A tryptophan, set in a loop between a glycine and an alanine, was the only aromatic residue at the site examined on a putative pterin-4-alpha-carbinolamine dehydratase from Pseudomonadota. Several glutamates shared its loop, and a helix ran just before it. The binder was a 121-residue nanobody with three binding loops, CDR1 to CDR3. All structures and binding outcomes described here were computed rather than measured.

Target sequence: MDDTRLKPEELNDALTAREGWALAEDETAITRDFKFADFREAFAFMSECALAAERLDHHPSWNNVYNRVGVSLTTHSSGGVSARDIEMSKIMDAAARRYGI

Starting nanobody: QVQLQESGGGVVGPGGSLRLACAFSGRTDSIYNIAWFRQTPGEERDFVAAISMRGSITSYGDFVEGRFTITRDNAKNTVNLQMNFLKPEDTADYYCAAKLRGSGSSGYYYWGQGTQVTVSS

Predicted complex (target, then binder):
Amino acid sequence: MDDTRLKPEELNDALTAREGWALAEDETAITRDFKFADFREAFAFMSECALAAERLDHHPSWNNVYNRVGVSLTTHSSGGVSARDIEMSKIMDAAARRYGI
Amino acid sequence: QVQLQESGGGVVGPGGSLRLACAFSGRTDSIYNIAWFRQTPGEERDFVAAISMRGSITSYGDFVEGRFTITRDNAKNTVNLQMNFLKPEDTADYYCAAKLRGSGSSGYYYWGQGTQVTVSS
């Protein structure tokens, strides 16, 4: 998987396509907040995503309070957002879709 | 938070031109990009064009084929869509939308109310 920081055009195209994901103020990460019906769904979502992150060797920076999961994706070696972060964002969106999100 | 108002829609013949404007206000310093989408009743919205607030990086949907140009006027807080060589299939409601950046922003678009473009023979 390519860890190279996305060119501005590539980043713009990716963010235009990924509703729900926002660019951090310093433009080095993409973020999304997920809201579930309860803690059970939030934890199940995180568990599914954790297994996927381990398989890809690419792990989010994230937090959970009750039914909410806050996610930040970045590629430290690139100093910003890479194709790995976009791939992980797609996996997380698909996992959330199982709960109607 | 962010308010968007489209203008410039109307009726034109095939091959004609229209210039749409999107006036935006509110948290304008937090906007990552402004985009145009279009929608025909019963269909999903199609991406038309986008321009980033930093670097003025533009993107266009494949169907645009060089016929449309998106630009910014920072002094007036507007983004314009110049549409040339219009075809009947360009008939749709055109919406402008803003995506914000930064901590606490959602990754969802803020939408205007839309402006109708009709290309008729």

Residues were numbered sequentially along each chain, not by an antibody scheme. Each variant carried mutations in the binder and was compared with the working design, the best so far, which was initially the starting nanobody.

The predicted verdict on G102->A and G107->S was that binding worsened. Both mutations added small side chains to CDR3 glycines, which generally restricts a loop's flexibility. Neither this variant nor the starting nanobody could be placed reliably on the target, so no contacts explained the decline.

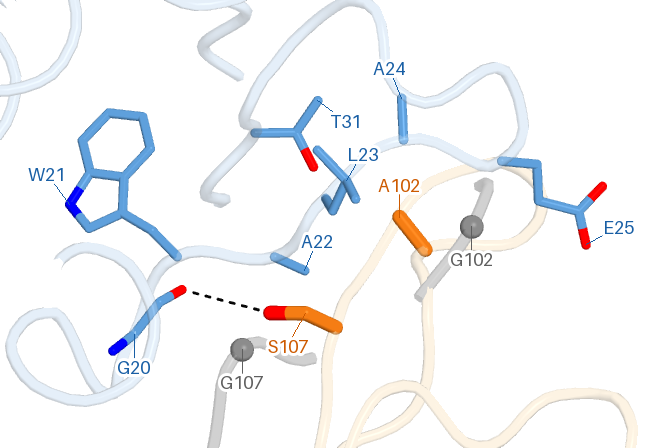
G102->A and G107->S near target G20 to E25 and T31, with old side chains in gray, new ones in orange and target residues in blue. These views use one predicted model apiece and draw its polar contacts as dashes; only those that persist from model to model count as bonds in the text.

Under R54->Y and G107->Y, predicted binding to the target was worse. CDR2 traded a positive charge for an aromatic ring, and CDR3 gained another ring, but the added surface produced no dependable binding mode.

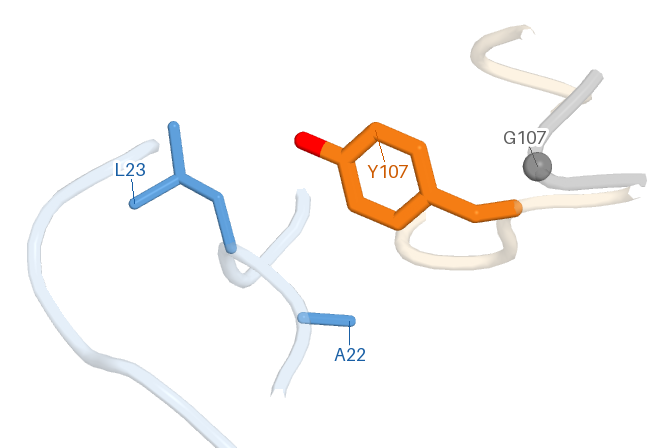
Overlay of G107->Y beside target A22 and L23.

With R54->H and G102->R, the modelled association seemed to deteriorate. The pair in effect moved an arginine from CDR2 to CDR3, and the nanobody's position remained uncertain.

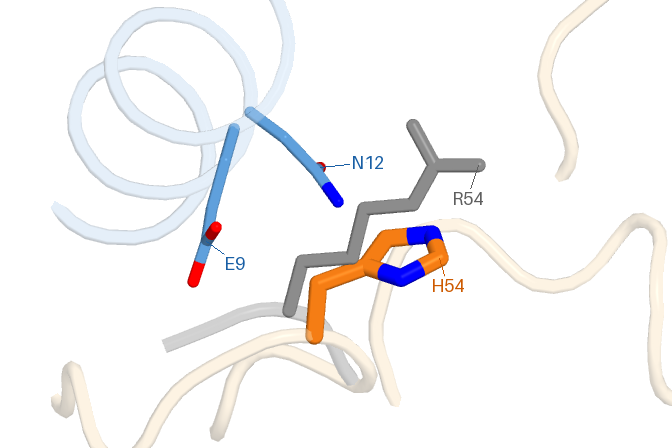
Overlay of R54->H beside target E9 and N12.

For A50->S and G102->I, the computed verdict was weaker binding. A hydroxyl entered CDR2 and a branched hydrophobic side chain entered CDR3, again without an interface firm enough to interpret.

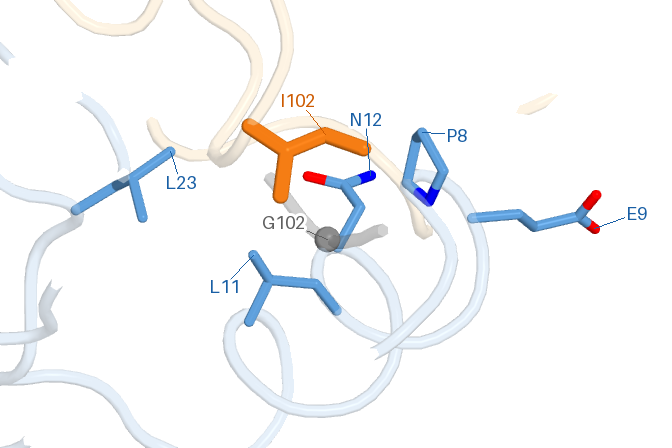
Overlay of G102->I near target P8, E9, L11, N12 and L23.

Under N33->Q, K99->D and G107->Y, binding was expected to be poorer. These mutations lengthened a CDR1 amide and gave CDR3 a reversed charge and more bulk. An aspartate might have suited an acidic site badly, but no trustworthy contacts supported that inference.

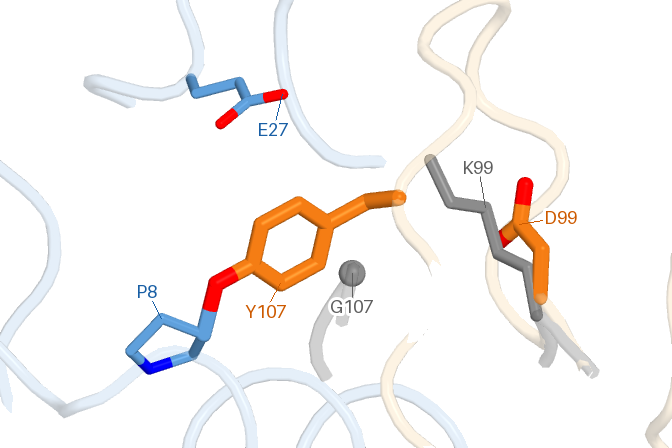
Overlay of G107->Y and K99->D with target P8 and E27.

With S105->Y and Y109->R, the predicted association appeared to weaken. CDR3 gained a ring at one position and exchanged a ring for a positive charge at another. Its placement stayed unresolved, and the starting nanobody remained the working design.

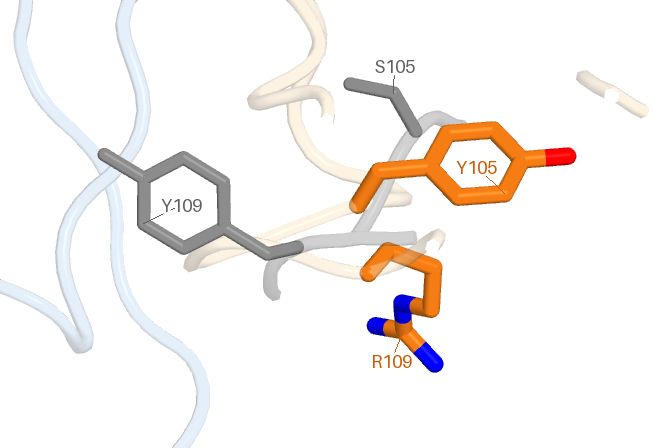
Overlay of Y109->R and S105->Y, with no target residue near enough to draw.

The predicted verdict on I57->T and R101->Y was that binding improved greatly. The previously unplaced nanobody now adopted a defined position. In CDR2, T57 rested against P8 and E9 of the target helix and hydrogen-bonded through its backbone to target N12. In CDR3, Y101 lay against target L23, E25 and E27 and hydrogen-bonded to E27. Tyrosine plausibly suited this mixed patch by offering a ring to the leucine and a hydroxyl to the carboxylate, although this variant alone could not apportion the credit. Both mutations were carried forward.

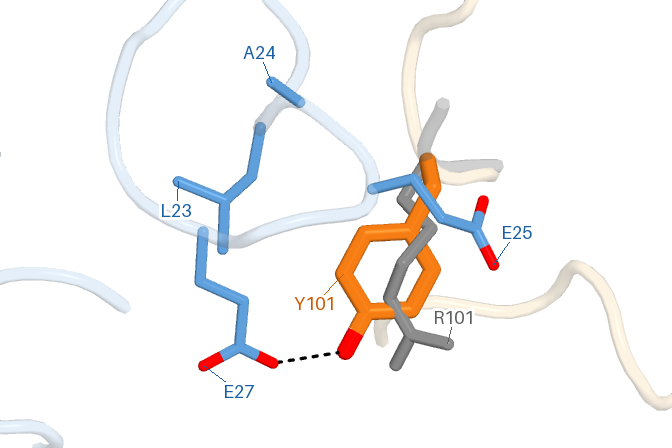
R101->Y beside target L23, A24, E25 and E27.

Under S52->D, S59->H and G102->I, computed binding was far worse, and the defined position was lost. Binder S52 had grazed target N12, binder S59 had hydrogen-bonded to target N12 and D13, and binder G102 had paired backbone to backbone with target L23. Larger side chains may have crowded these close approaches.

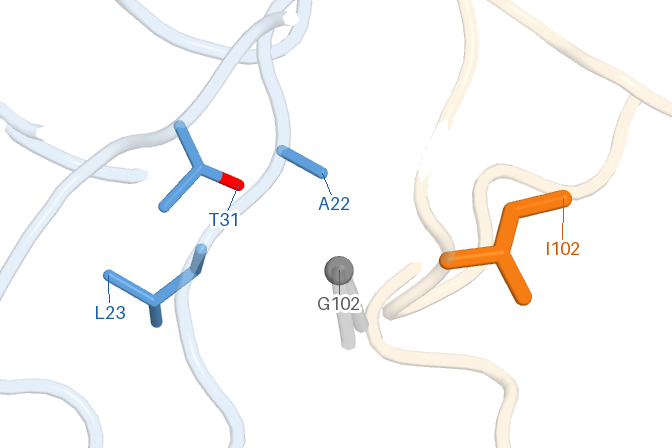
Overlay of G102->I near target A22, L23 and T31.

With N33->S and Y101->R, the modelled association seemed to deteriorate sharply, leaving no reliable complex. In CDR1, N33 had hydrogen-bonded to target N12 and T16, a span that serine may have been too short to cover. Restoring arginine also removed the binder's ring from target L23, E25 and E27. Either loss could have been responsible.

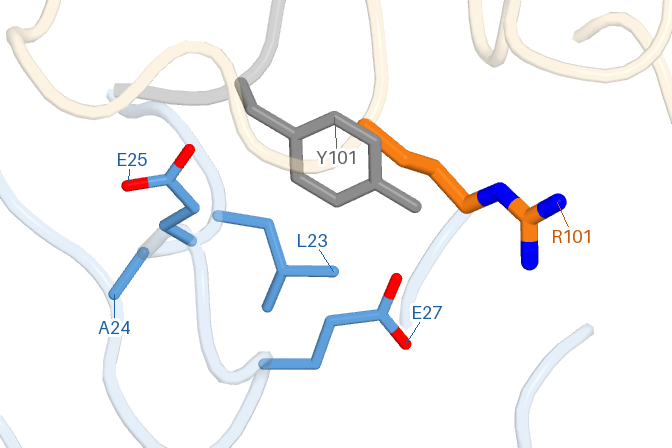
Y101->R beside target L23, A24, E25 and E27.

For R54->H and Y109->H, the computed verdict was much weaker binding. Binder R54 had formed salt bridges with target E25 and E27 and a hydrogen bond to the E25 backbone. Binder Y109 had leaned on target E19 and hydrogen-bonded to it and to the T16 backbone. Histidine, shorter and mostly uncharged, probably failed in one or both roles, and the variant found no settled position.

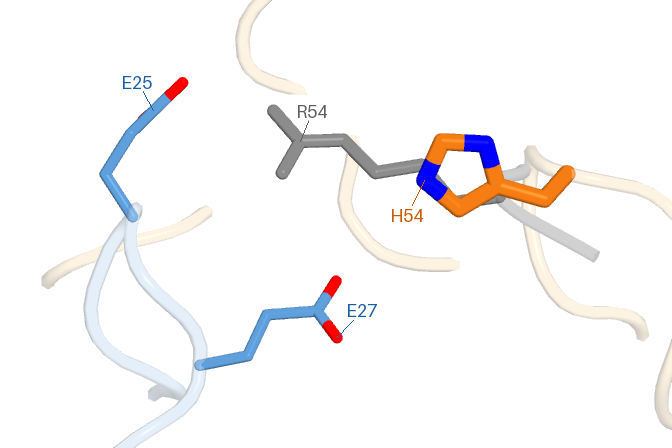
Overlay of R54->H beside target E25 and E27.

Under T57->I and S105->G, predicted binding was essentially unaffected. Like threonine, binder I57 contacted target P8 and E9 and kept the backbone hydrogen bond to N12. Binder S105 had only brushed target D33, whereas G105 bonded through its backbone to target T31. Binder S106 also gained a hydrogen bond to the target D33 backbone, while binder Y109 lost its bonds to target T16 and E19. The tolerance for isoleucine suggested that Y101 had supplied most of the earlier gain. The variant was not adopted.

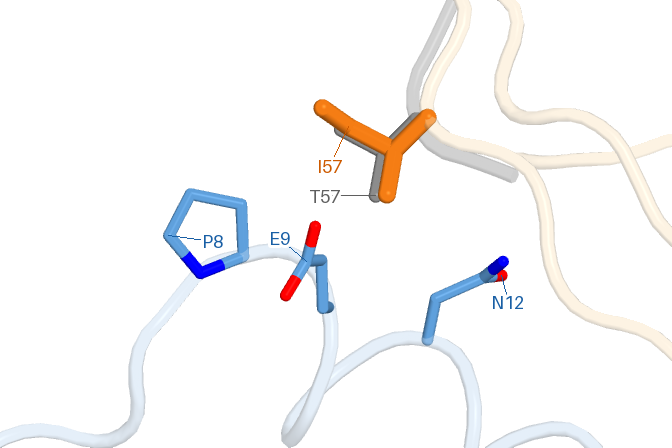
T57->I beside target P8, E9 and N12.

With R54->L, S59->F and G107->D, the predicted association appeared to weaken severely, and the interface became indeterminate. The hydrophobic replacements could reproduce neither the salt bridges to target E25 and E27 nor the side-chain hydrogen bonds to target N12 and D13. Binder G107 had paired with the backbone of target G20, where an aspartate might have been repelled by the adjacent E19.

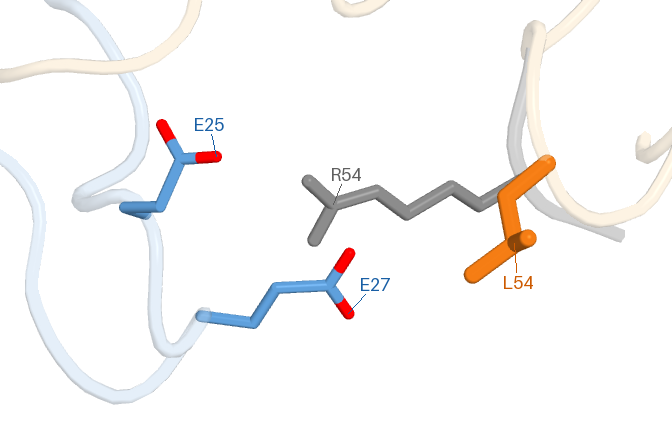
Overlay of R54->L beside target E25 and E27.

The predicted verdict on S52->T and G102->A was that binding improved. Each mutation added one methyl group. Binder T52 now sat against target N12, which serine had scarcely reached, and binder A102 kept the backbone bond to target L23 while adding contact with A22. These small additions may have filled gaps without displacing neighbours. Alanine at 102 had earlier appeared in a poorer variant, but with a different partner and no defined interface. Both mutations entered the working design.

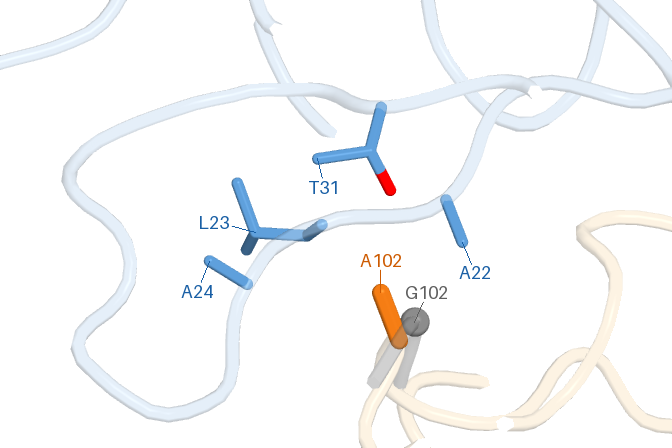
G102->A near target A22, L23, A24 and T31.

Under D29->S, L100->P and S105->G, computed binding was better. The mutated residues' own contacts did not explain this: before and after, binder positions 29 and 105 had no persistent target contact, and position 100 only skimmed target A22. Elsewhere, binder Y32, K99 and Y109 gained packing against target N12, L15 and T16, respectively, while binder A102 lost its packing against A22. Proline and glycine may have reshaped CDR3, and removing an aspartate may have eased repulsion from the acidic site. All three were kept.

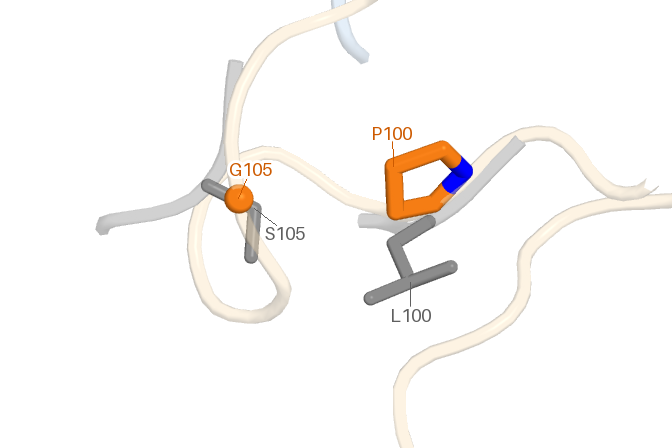
L100->P and S105->G, with no target residue near enough to draw.

With K99->R, A102->S and Y108->P, the modelled association seemed to deteriorate greatly, although the complex remained defined. Binder R99 retained lysine's hydrogen bonds to the backbone of target L15, R18 and W21, and binder S102 still paired with target L23. Binder Y108, however, had covered target E19 and G20 and hydrogen-bonded to target R32, and proline did none of this. Hydrogen bonds from binder Y32, N33 and G107 to target N12, T16 and G20, respectively, also disappeared. Proline was the likeliest cause, though it was not tested alone.

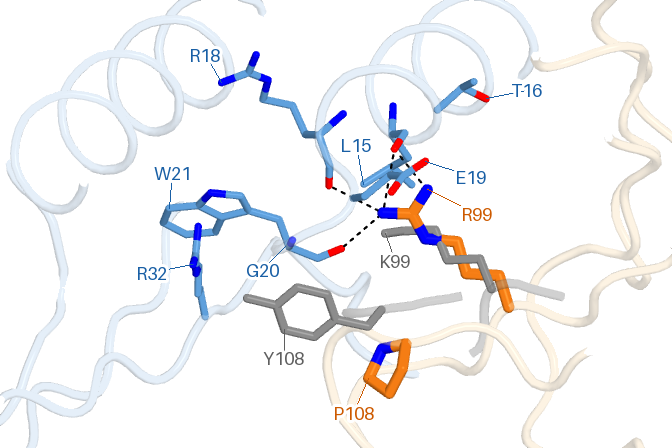
K99->R and Y108->P near target L15, T16, R18 to W21 and R32.

For R54->K, K99->S and Y108->Q, the computed verdict was far weaker binding, with no credible placement. Lysine preserved the charge of binder R54 but perhaps not its hydrogen-bonding geometry at target E25. Serine was probably too short to reach the backbone of target L15, R18 and W21, and glutamine had no ring to lay over target E19 and G20.

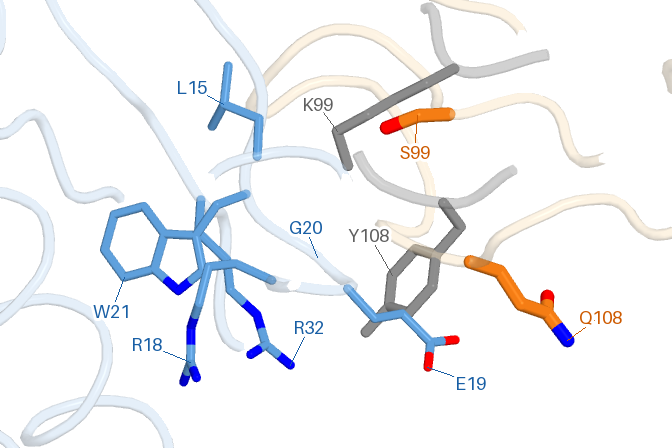
K99->S and Y108->Q near target L15, R18 to W21 and R32.

Under N33->Y, S59->K and A102->L, binding was expected to be much worse, and the nanobody's position became uncertain. All three mutations enlarged residues that had hydrogen-bonded to the target, the first two at its helix and the third through the backbone at L23. Crowding was a reasonable inference, and offering lysine near target D13 did not compensate.

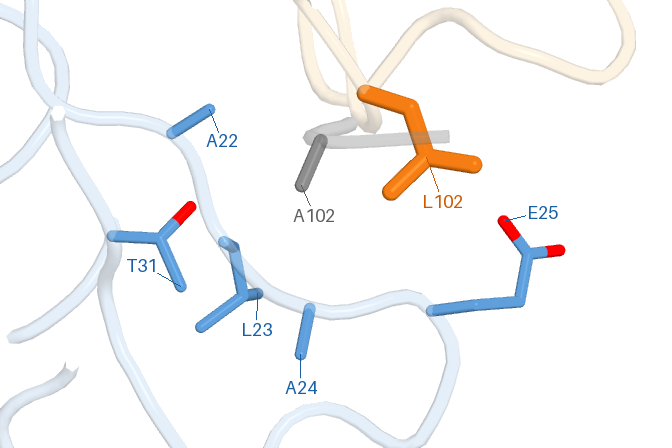
Overlay of A102->L near target A22 to E25 and T31.

With S59->N, Y101->I and G107->N, the predicted association appeared to fall off steeply, and no clear binding mode survived. Isoleucine lacked both the ring that had met target L23 and E27 and the hydroxyl suited to bonding with E27. The asparagines may have fitted poorly where serine had bridged target N12 and D13 and glycine had paired with target G20.

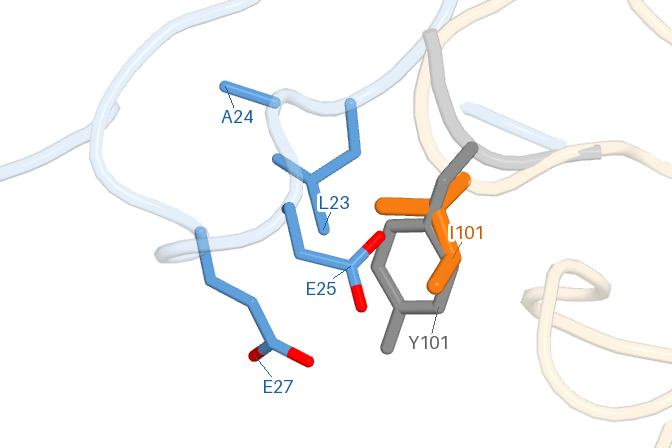
Overlay of Y101->I beside target L23, A24, E25 and E27.

The predicted verdict on Y32->W, I51->F and R54->Y was that binding worsened greatly, leaving the complex unresolved. Binder Y32 had nestled among target N12, L15 and L23 and hydrogen-bonded to the N12 backbone, while binder I51 had lightly touched N12. Larger rings may not have fitted there, and tyrosine could not maintain the salt bridge to target E25.

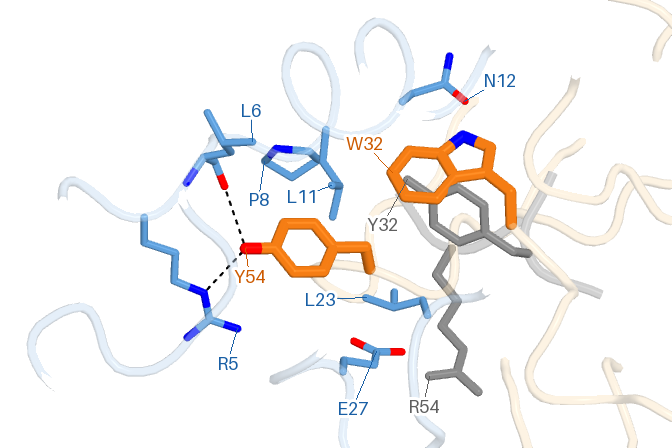
Y32->W and R54->Y with target residues including P8, L11, N12, L23 and E27.

The best design overall carried D29->S, S52->T, I57->T, L100->P, R101->Y, G102->A and S105->G. It had a confidently modelled interface and was predicted to bind far better than the starting nanobody.

Final design: QVQLQESGGGVVGPGGSLRLACAFSGRTSSIYNIAWFRQTPGEERDFVAAITMRGSTTSYGDFVEGRFTITRDNAKNTVNLQMNFLKPEDTADYYCAAKPYASGGSGYYYWGQGTQVTVSS

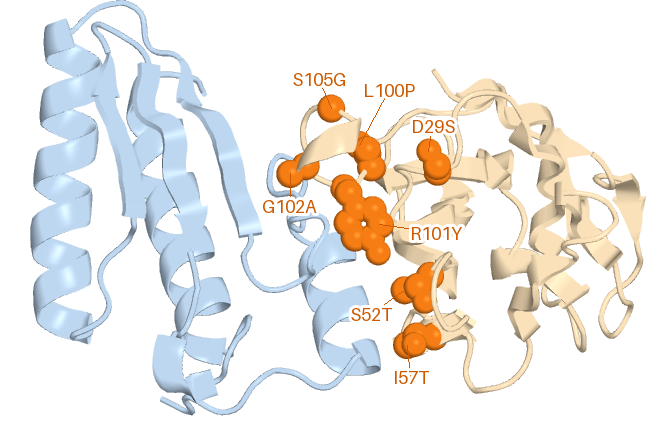
The whole final complex, with the target in pale blue, the binder in pale orange and side chains that differ from the start as orange spheres.

The predictions favored a binder that engaged both the target helix and the loop after it. Along the helix, they favored compact polar residues at binder positions 33, 52 and 59 around target N12, supported by binder Y32 and by framework F47 against target T16. Binder position 57 appeared to accept threonine or isoleucine. At the loop's acidic end, target E25 and E27 were met by a charged binder R54, an aromatic Y101 and a hydrogen-bonding S103. The binder's long K99 reached the target backbone at L15, R18 and W21, its small A102 and G107 paired with the loop backbone, and its Y108 and Y109 rings covered target T16, E19 and G20.

Because mutations always came in groups, these preferences remained inferences. The predictions disfavored variants that put bulk at binder positions 33, 59, 102 or 107, replaced R54 or K99, or gave up the interface tyrosines. Once an interface had formed, they favored methyl-sized additions within it and loop changes at its margins.